# Substitutions in an antibody Fv modelled against an ArsR family regulator

The starting design was an antibody Fv positioned against a DNA-binding transcriptional regulator of the ArsR family from Sphingomonadaceae.

Target sequence: MKNEMIAVVDRASAFLKALSGRSRFLLLCHLLDGEKSVGELARLTEARDTAVSQQLALLRREGMVAARRDGQMIFYTLASEEARQMLEAMYDLFYKQDAAEVQQVQEAIPA

Starting design: VH: QVQLVQSGAEVKKPGASVKVSCKAFGYNLSLYNVHWVRQAPGQGLEWVGWINTNNGLTNYAQKFQGRVTMTRDTSISTAYMELSRLRSDDTAVYYCARDDQDLSGMDIWGQGTMVTVSS VL: DIQMTQSPSSVSASVGDRVTIACRASESIYSNLNWYQQRPGKAPQLLIYAASNLQSGVPSRFSGSGSGTDFTLTINSLQPEDFATYYCQQDVIDPLTFGGGTKLEIK

Structure prediction before any mutation:
Amino acid sequence: MKNEMIAVVDRASAFLKALSGRSRFLLLCHLLDGEKSVGELARLTEARDTAVSQQLALLRREGMVAARRDGQMIFYTLASEEARQMLEAMYDLFYKQDAAEVQQVQEAIPA
Amino acid sequence: QVQLVQSGAEVKKPGASVKVSCKAFGYNLSLYNVHWVRQAPGQGLEWVGWINTNNGLTNYAQKFQGRVTMTRDTSISTAYMELSRLRSDDTAVYYCARDDQDLSGMDIWGQGTMVTVSS
Amino acid sequence: DIQMTQSPSSVSASVGDRVTIACRASESIYSNLNWYQQRPGKAPQLLIYAASNLQSGVPSRFSGSGSGTDFTLTINSLQPEDFATYYCQQDVIDPLTFGGGTKLEIK
């Protein structure tokens, strides 16, 4: 029991560390709805292709993303179910909160 | 001092298996991925695969898929590579190398393990 | 698989010379290129990561440049200990692939 809990904590801690950081988190968020090229991710995150590609290499080794080749282009997908579920949960948590606040303001000005 | 120390040289017959160990000193094995890279005598470097030492996830080069298994035992700070159904063209020095989670590149390498496959 | 082509396959130079080694990827690897040095009988050692970043402890006479498909390793003021084989390696997609190597011989 204690050893199982410690192992879970260590794994969860390493997982959260791999997700941390605005750049990595934002890249992963943009992969939730499908695969994207480096160029697409660079535009979506307003970063240089080379910076994005370096972050993706680190995420690939963490098991967070997978790369596939299609002709001359490299596309990335989210490869971790744990990451997908965590990102979706965090999006729901923060998006629902923000959306509810926006909705509340809009309803307060109906007439 | 950060280092990787590999098990000693092995001589095997075709059809056998070999299991090479790679023990980490001076750092926490579970925080860095491990790659295995081989080099046949007089030849270049060939990537075999990697293992995520935290969660056990692996990825292997297609030519080794089905013959290679990478594992780790973090309680003794050791990664392993087992290659089965050995052939003479598997004769090579096998290196383990760690991969920094924040920087690209294999920054620390083991000393290499010579595996000789001959009848 | 991304093929990595190094040139020249070997080069002979004198101490103090400037040496340039080329590495070409079969498709864009952005800046996901590493350079390794392997001295005879030794394991490879990381020299440069992400095309141009010098690994800690590597002498400043080594430098890397390039992006996309064409990359260069430069050694300014060659020293006797630089006798080795140099490999480039792409890190954009598995399987990771190495160039064929460039053997540097010092006259």

All structures and binding outcomes here were predicted, not measured. Binder residues carry HC (heavy chain) or LC (light chain), and residues without a prefix belong to the target. Numbering is sequential along each chain.

In the starting model, LC Asp91, LC Asp94 and HC Asp99 formed salt bridges around the target's helical Arg60 and Arg61. CDR-L1 lay against Val38, Asp49, Thr50, Ser53 and Gln54, while CDR-L3 reached the strands carrying Ala67, Ile74 and Tyr76. Further salt bridges joined LC Glu27 to Arg69 and HC Asp102 to Arg24. Each mutant was made from, and compared with, the best design so far, called the template.

## 1. LC Tyr30 to methionine

With methionine in place of LC Tyr30, predicted affinity decreased. The tyrosine had rested against Val38, Asp49 and Ser53. Methionine no longer reached Asp49, and the backbone hydrogen bond from LC Asp1 to Arg69 also disappeared. A flexible chain may have covered this surface less well than a flat ring.

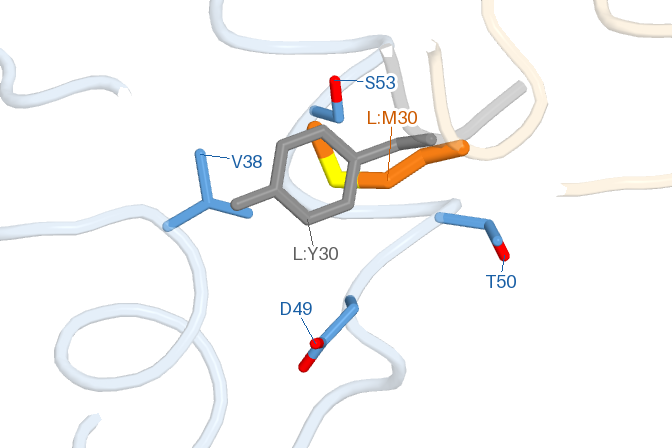
Methionine in place of LC Tyr30 near Val38, Asp49 and Ser53, with the old side chain gray, the new one orange and target residues blue. The close-ups each come from a single predicted structure, whose polar contacts are dashed; a bond that most other predictions lack is treated as absent in the text.

## 2. LC Ser31 to threonine, LC Asn32 to leucine

Threonine in place of LC Ser31, together with leucine in place of LC Asn32, sent computed binding sharply down. The serine had touched Thr50 and hydrogen-bonded to Gln54 through its backbone, while the asparagine had hydrogen-bonded to Ser53 and Gln54. Leucine's side chain cannot make such bonds, but the mutant could not be placed reliably, so neither substitution could be singled out.

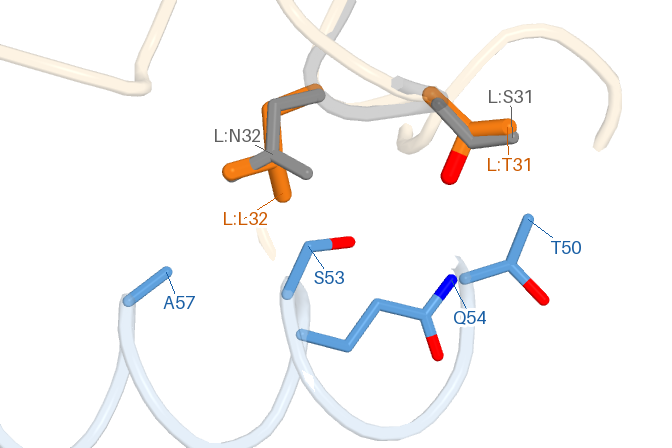
Threonine and leucine in place of LC Ser31 and LC Asn32, near Thr50, Ser53 and Gln54.

## 3. LC Tyr30 to tryptophan

The mutant with tryptophan in place of LC Tyr30 scored below the template. Its position on the target was too uncertain to assign contacts. The larger double ring may have fitted poorly where tyrosine had met Val38, Asp49 and Ser53.

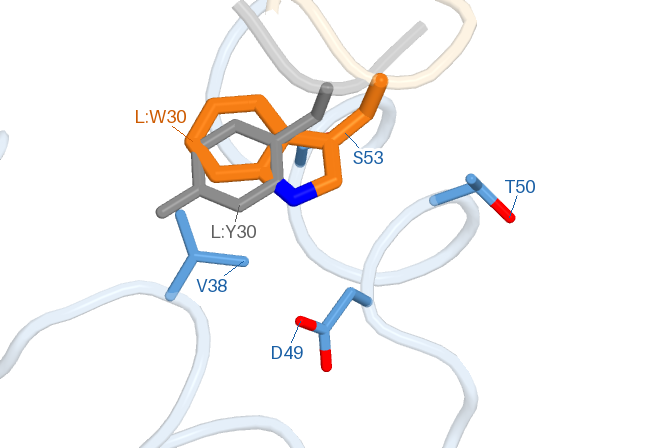
Tryptophan in place of LC Tyr30, shown with Val38, Asp49, Thr50 and Ser53.

## 4. HC Asn54 to aspartate, LC Ser31 to threonine

This mutant combined aspartate in place of HC Asn54 with threonine in place of LC Ser31, and was predicted to bind far more weakly. No dependable model of the complex emerged. The asparagine had only grazed Asp10, Arg11 and Ala14, so the new charge might have been repelled by Asp10. Alternatively, threonine's extra methyl might have crowded Thr50. Both mutants carrying that threonine fared badly, but neither isolated it.

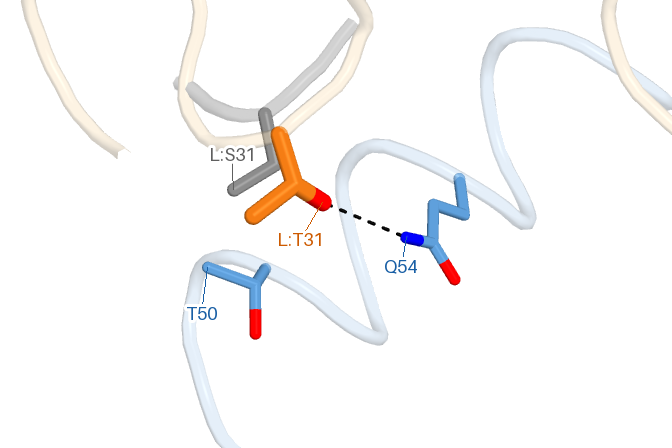
Threonine in place of LC Ser31, shown with Thr50 and Gln54.

## 5. HC Gly105 to tryptophan

Tryptophan in place of HC Gly105 was expected to hurt binding. The glycine had made only marginal contact with Arg61, and the mutant's contacts were uncertain. CDR-H3 may have needed glycine's small size or backbone freedom here. The starting design remained the template.

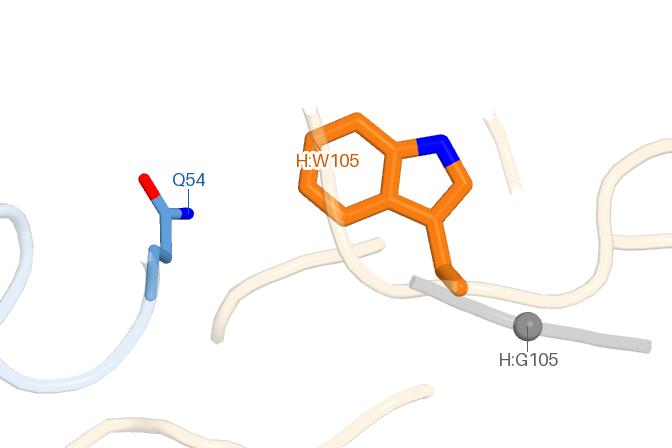
Tryptophan in place of HC Gly105, shown with Gln54.

## 6. HC Trp50 to phenylalanine

With phenylalanine in place of HC Trp50, predicted affinity increased. Tryptophan had scarcely met Arg60 and Arg61, whereas phenylalanine packed against Arg61. LC Asp94 also gained a salt bridge to Arg61, and HC Asn54 now touched Arg11 and hydrogen-bonded to the backbone of Asp10. The smaller ring may have let the surfaces settle closer together. This mutant became the template.

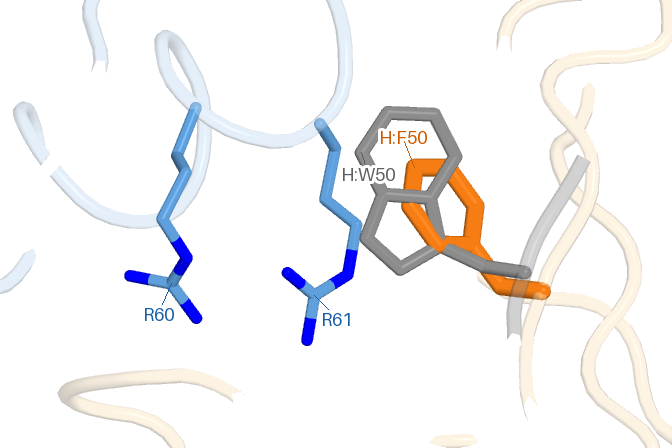
Phenylalanine in place of HC Trp50, beside Arg60 and Arg61.

## 7. LC Tyr30 to methionine

On the new template, methionine in place of LC Tyr30 brought computed binding down again. This time both side chains touched Val38, Asp49, Thr50 and Ser53, so the local contacts did not explain the difference. Elsewhere, HC Asp99 gained packing against Arg61, but LC Asp94 lost its salt bridge to that residue, which may have contributed.

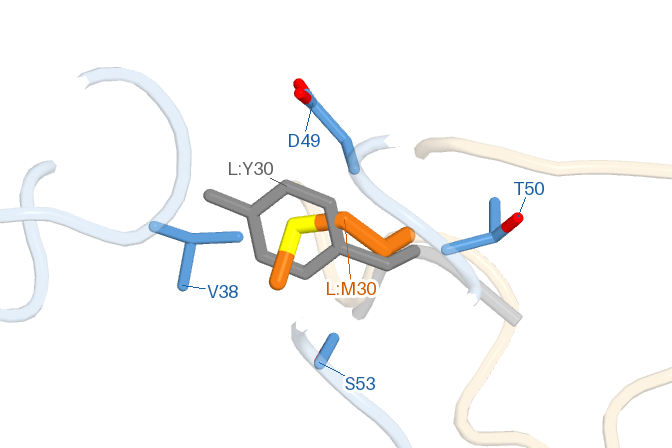
Methionine in place of LC Tyr30, beside Val38, Asp49, Thr50 and Ser53.

## 8. LC Val92 to asparagine, LC Asp94 to glutamate

Asparagine in place of LC Val92 and glutamate in place of LC Asp94 gave a mutant that scored below the template. Asparagine kept valine's backbone hydrogen bond to Arg60 but lost the one to Tyr76, along with the packing against Ile74. Glutamate lay against Arg60 and paired with it, but gave up the salt bridge to Arg61.

HC His35 and HC Phe50 also lost their packing against Arg61, and LC Ser31 its bond to Gln54. New hydrogen bonds from HC Asn33 to the Arg61 backbone and from HC Gln101 to Glu62 apparently did not compensate.

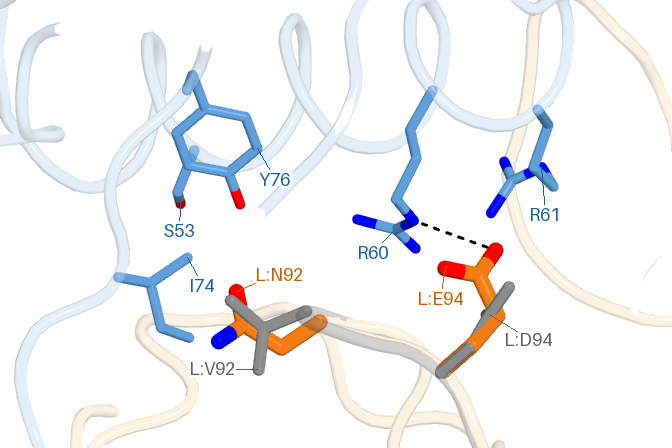
Asparagine and glutamate in place of LC Val92 and LC Asp94, near Arg60, Arg61, Ile74 and Tyr76.

## 9. HC Asp99 to glutamate, HC Ser104 to leucine

This mutant carried glutamate in place of HC Asp99 and leucine in place of HC Ser104, and was predicted to bind more tightly. Glutamate kept the salt bridge to Arg61 and added packing against it. Where serine had only brushed Gln54 and Leu58, leucine covered Ala57, Leu58 and Arg61.

Burying this largely nonpolar patch plausibly outweighed the contacts lost by HC His35 and LC Leu96 with Arg61, and by LC Ala50 with Gln54. Neither substitution could be credited alone, and both entered the template.

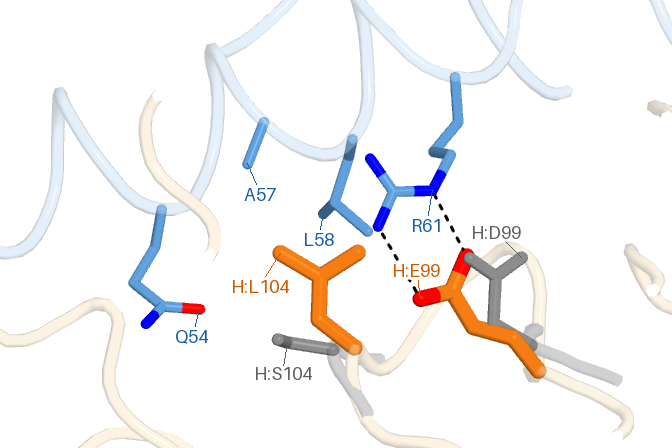
Glutamate and leucine in place of HC Asp99 and HC Ser104, near Ala57, Leu58 and Arg61.

## 10. LC Asn32 to leucine

With leucine in place of LC Asn32, computed binding went down. Leucine touched Ser53, Gln54 and Ala57 but forfeited asparagine's hydrogen bonds to the side chain and backbone of Ser53. HC His35 and LC Leu96 regained Arg61, while HC Leu104 lost Ala57 and Leu58, and HC Asn52 lost a hydrogen bond to Glu62. Ser53 seemed to prefer a polar partner, and the two leucines may have competed for space.

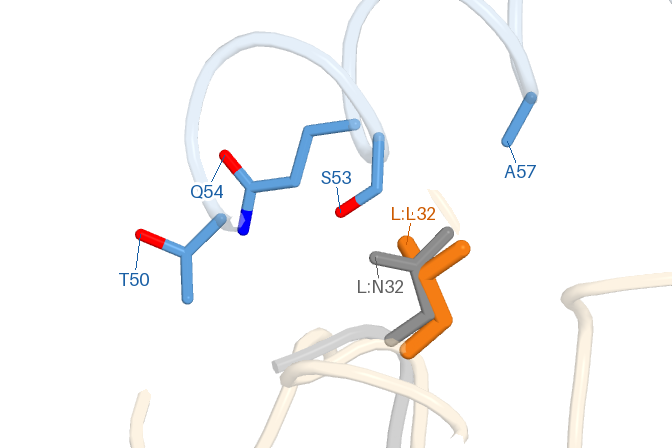
Leucine in place of LC Asn32, beside Ser53, Gln54 and Ala57.

## 11. HC Leu104 to isoleucine

Isoleucine in place of HC Leu104 decreased predicted affinity. It still contacted Ala57 and Leu58 but exchanged Arg61 for Gln54. Because these side chains are isomers, shape was the likely cause: branching nearer the backbone may have directed isoleucine away from the arginine.

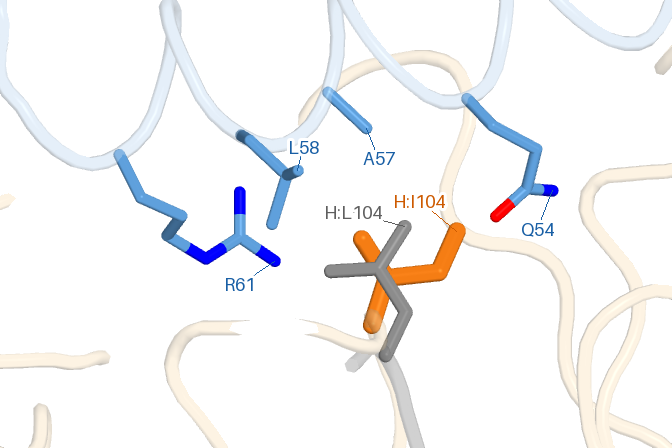
Isoleucine in place of HC Leu104, shown with Gln54, Ala57, Leu58 and Arg61.

## 12. HC Leu57 to histidine, LC Tyr30 to phenylalanine

The mutant with histidine in place of HC Leu57 and phenylalanine in place of LC Tyr30 scored above the template. Leucine had merely skirted the stretch from Arg60 to Gly63, whereas histidine settled against Glu62 and Gly63, perhaps because a polar ring suited the acidic neighbor. Phenylalanine retained tyrosine's contacts, suggesting that the hydroxyl was dispensable. Their separate contributions were unknown, and both were carried forward.

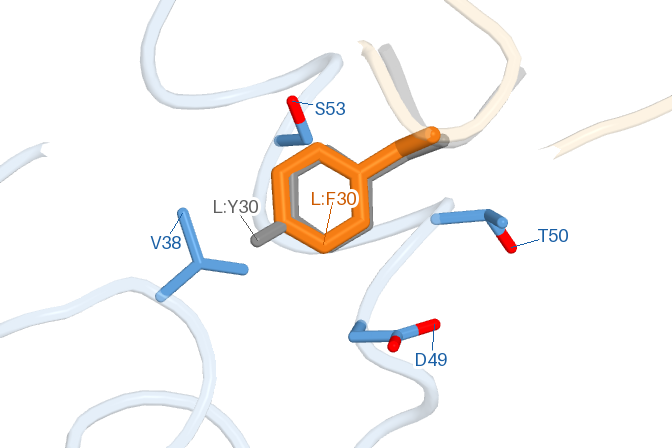
Phenylalanine in place of LC Tyr30, beside Val38, Asp49, Thr50 and Ser53.

## 13. HC Gln101 to leucine, LC Val92 to asparagine

Leucine in place of HC Gln101, paired with asparagine in place of LC Val92, was expected to hurt binding. Like glutamine, leucine hardly reached Leu58 and Glu62. Asparagine preserved the backbone bonds to Arg60 and Tyr76 but again lost Ile74, which probably favored a nonpolar partner. LC Asp1 also lost its bond to Arg69, and LC Asn32 part of its hold on Ser53.

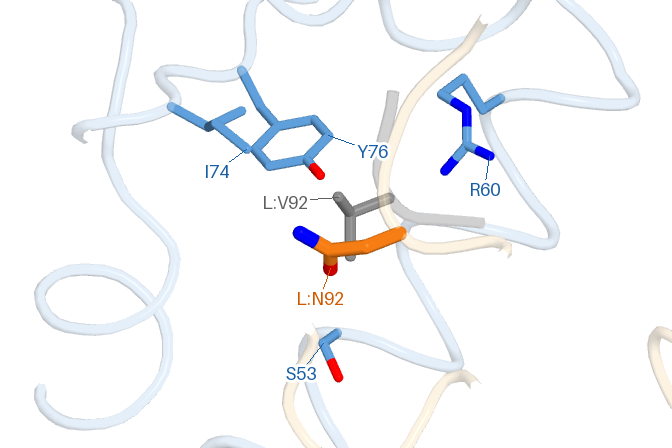
Asparagine in place of LC Val92, near Ser53, Arg60, Ile74 and Tyr76.

## 14. HC His57 to leucine, LC Leu96 to isoleucine

With leucine back in place of HC His57 and isoleucine in place of LC Leu96, predicted affinity decreased. Packing against Glu62 and Gly63 faded, although LC Asp94 gained a salt bridge to Arg61. Both side chains at LC position 96 made only glancing contact. The result was consistent with a useful role for histidine, but isoleucine could also have carried a cost.

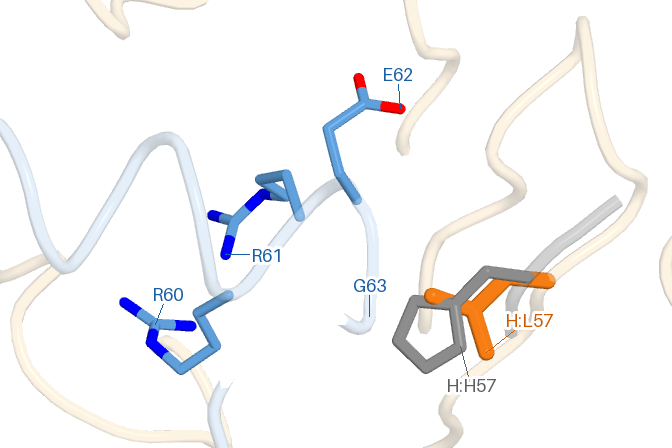
Leucine in place of HC His57, shown with Arg60, Arg61, Glu62 and Gly63.

## 15. HC Gln101 to tyrosine

Tyrosine in place of HC Gln101 left computed binding essentially unchanged. Both residues stayed at the fringe of Leu58 and Glu62, so the ring apparently added little. The template was retained.

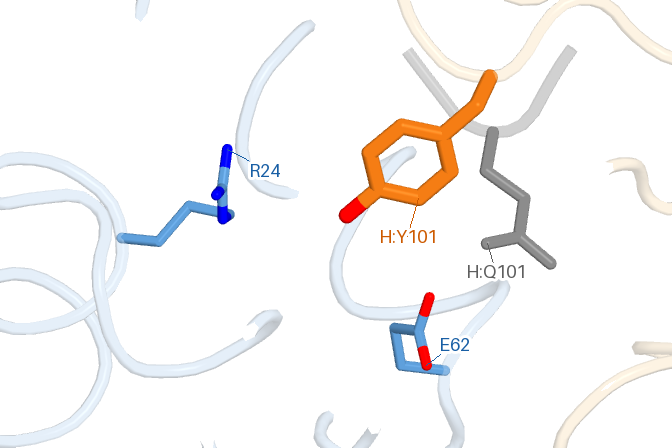
Tyrosine in place of HC Gln101, shown with Arg24 and Glu62.

## The final design and what the target favored

Mutant 12 was the best overall, carrying HC Phe50, HC His57, HC Glu99, HC Leu104 and LC Phe30. It was predicted to bind far more tightly than the starting design, and its interface was modelled with moderate confidence.

Final design: VH: QVQLVQSGAEVKKPGASVKVSCKAFGYNLSLYNVHWVRQAPGQGLEWVGFINTNNGHTNYAQKFQGRVTMTRDTSISTAYMELSRLRSDDTAVYYCAREDQDLLGMDIWGQGTMVTVSS VL: DIQMTQSPSSVSASVGDRVTIACRASESIFSNLNWYQQRPGKAPQLLIYAASNLQSGVPSRFSGSGSGTDFTLTINSLQPEDFATYYCQQDVIDPLTFGGGTKLEIK

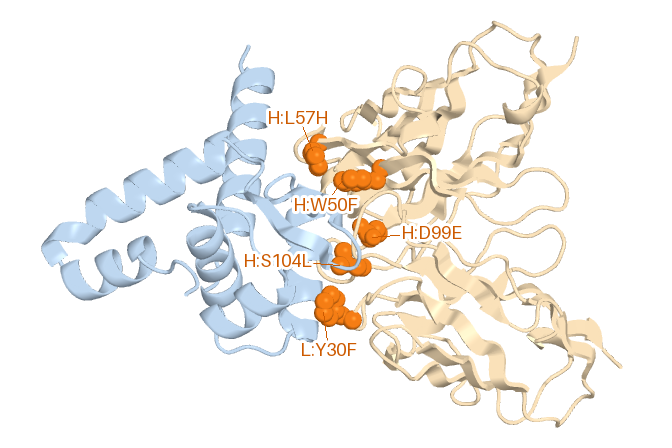
The final complex, with the target pale blue, the binder pale orange and side chains that differ from the start as orange spheres.

The predictions favored a binder that surrounded Arg60 and Arg61 with both charge and packing. LC Asp91, LC Asp94 and HC Glu99 supplied carboxylates, HC Phe50 a compact ring, and HC Leu104 a nonpolar side chain that also covered Ala57 and Leu58. Around this center, they favored a single aromatic ring at LC position 30, hydrogen bonding from LC Asn32 to Ser53, nonpolar LC Val92 and LC Ile93 against Ile74, and probably HC His57 beside Glu62.

They argued against methionine or tryptophan at LC position 30, leucine at LC position 32, isoleucine at HC position 104, and tryptophan at HC positions 50 and 105. Threonine at LC position 31 and asparagine at LC position 92 were also suspect, though each was tested only alongside another substitution.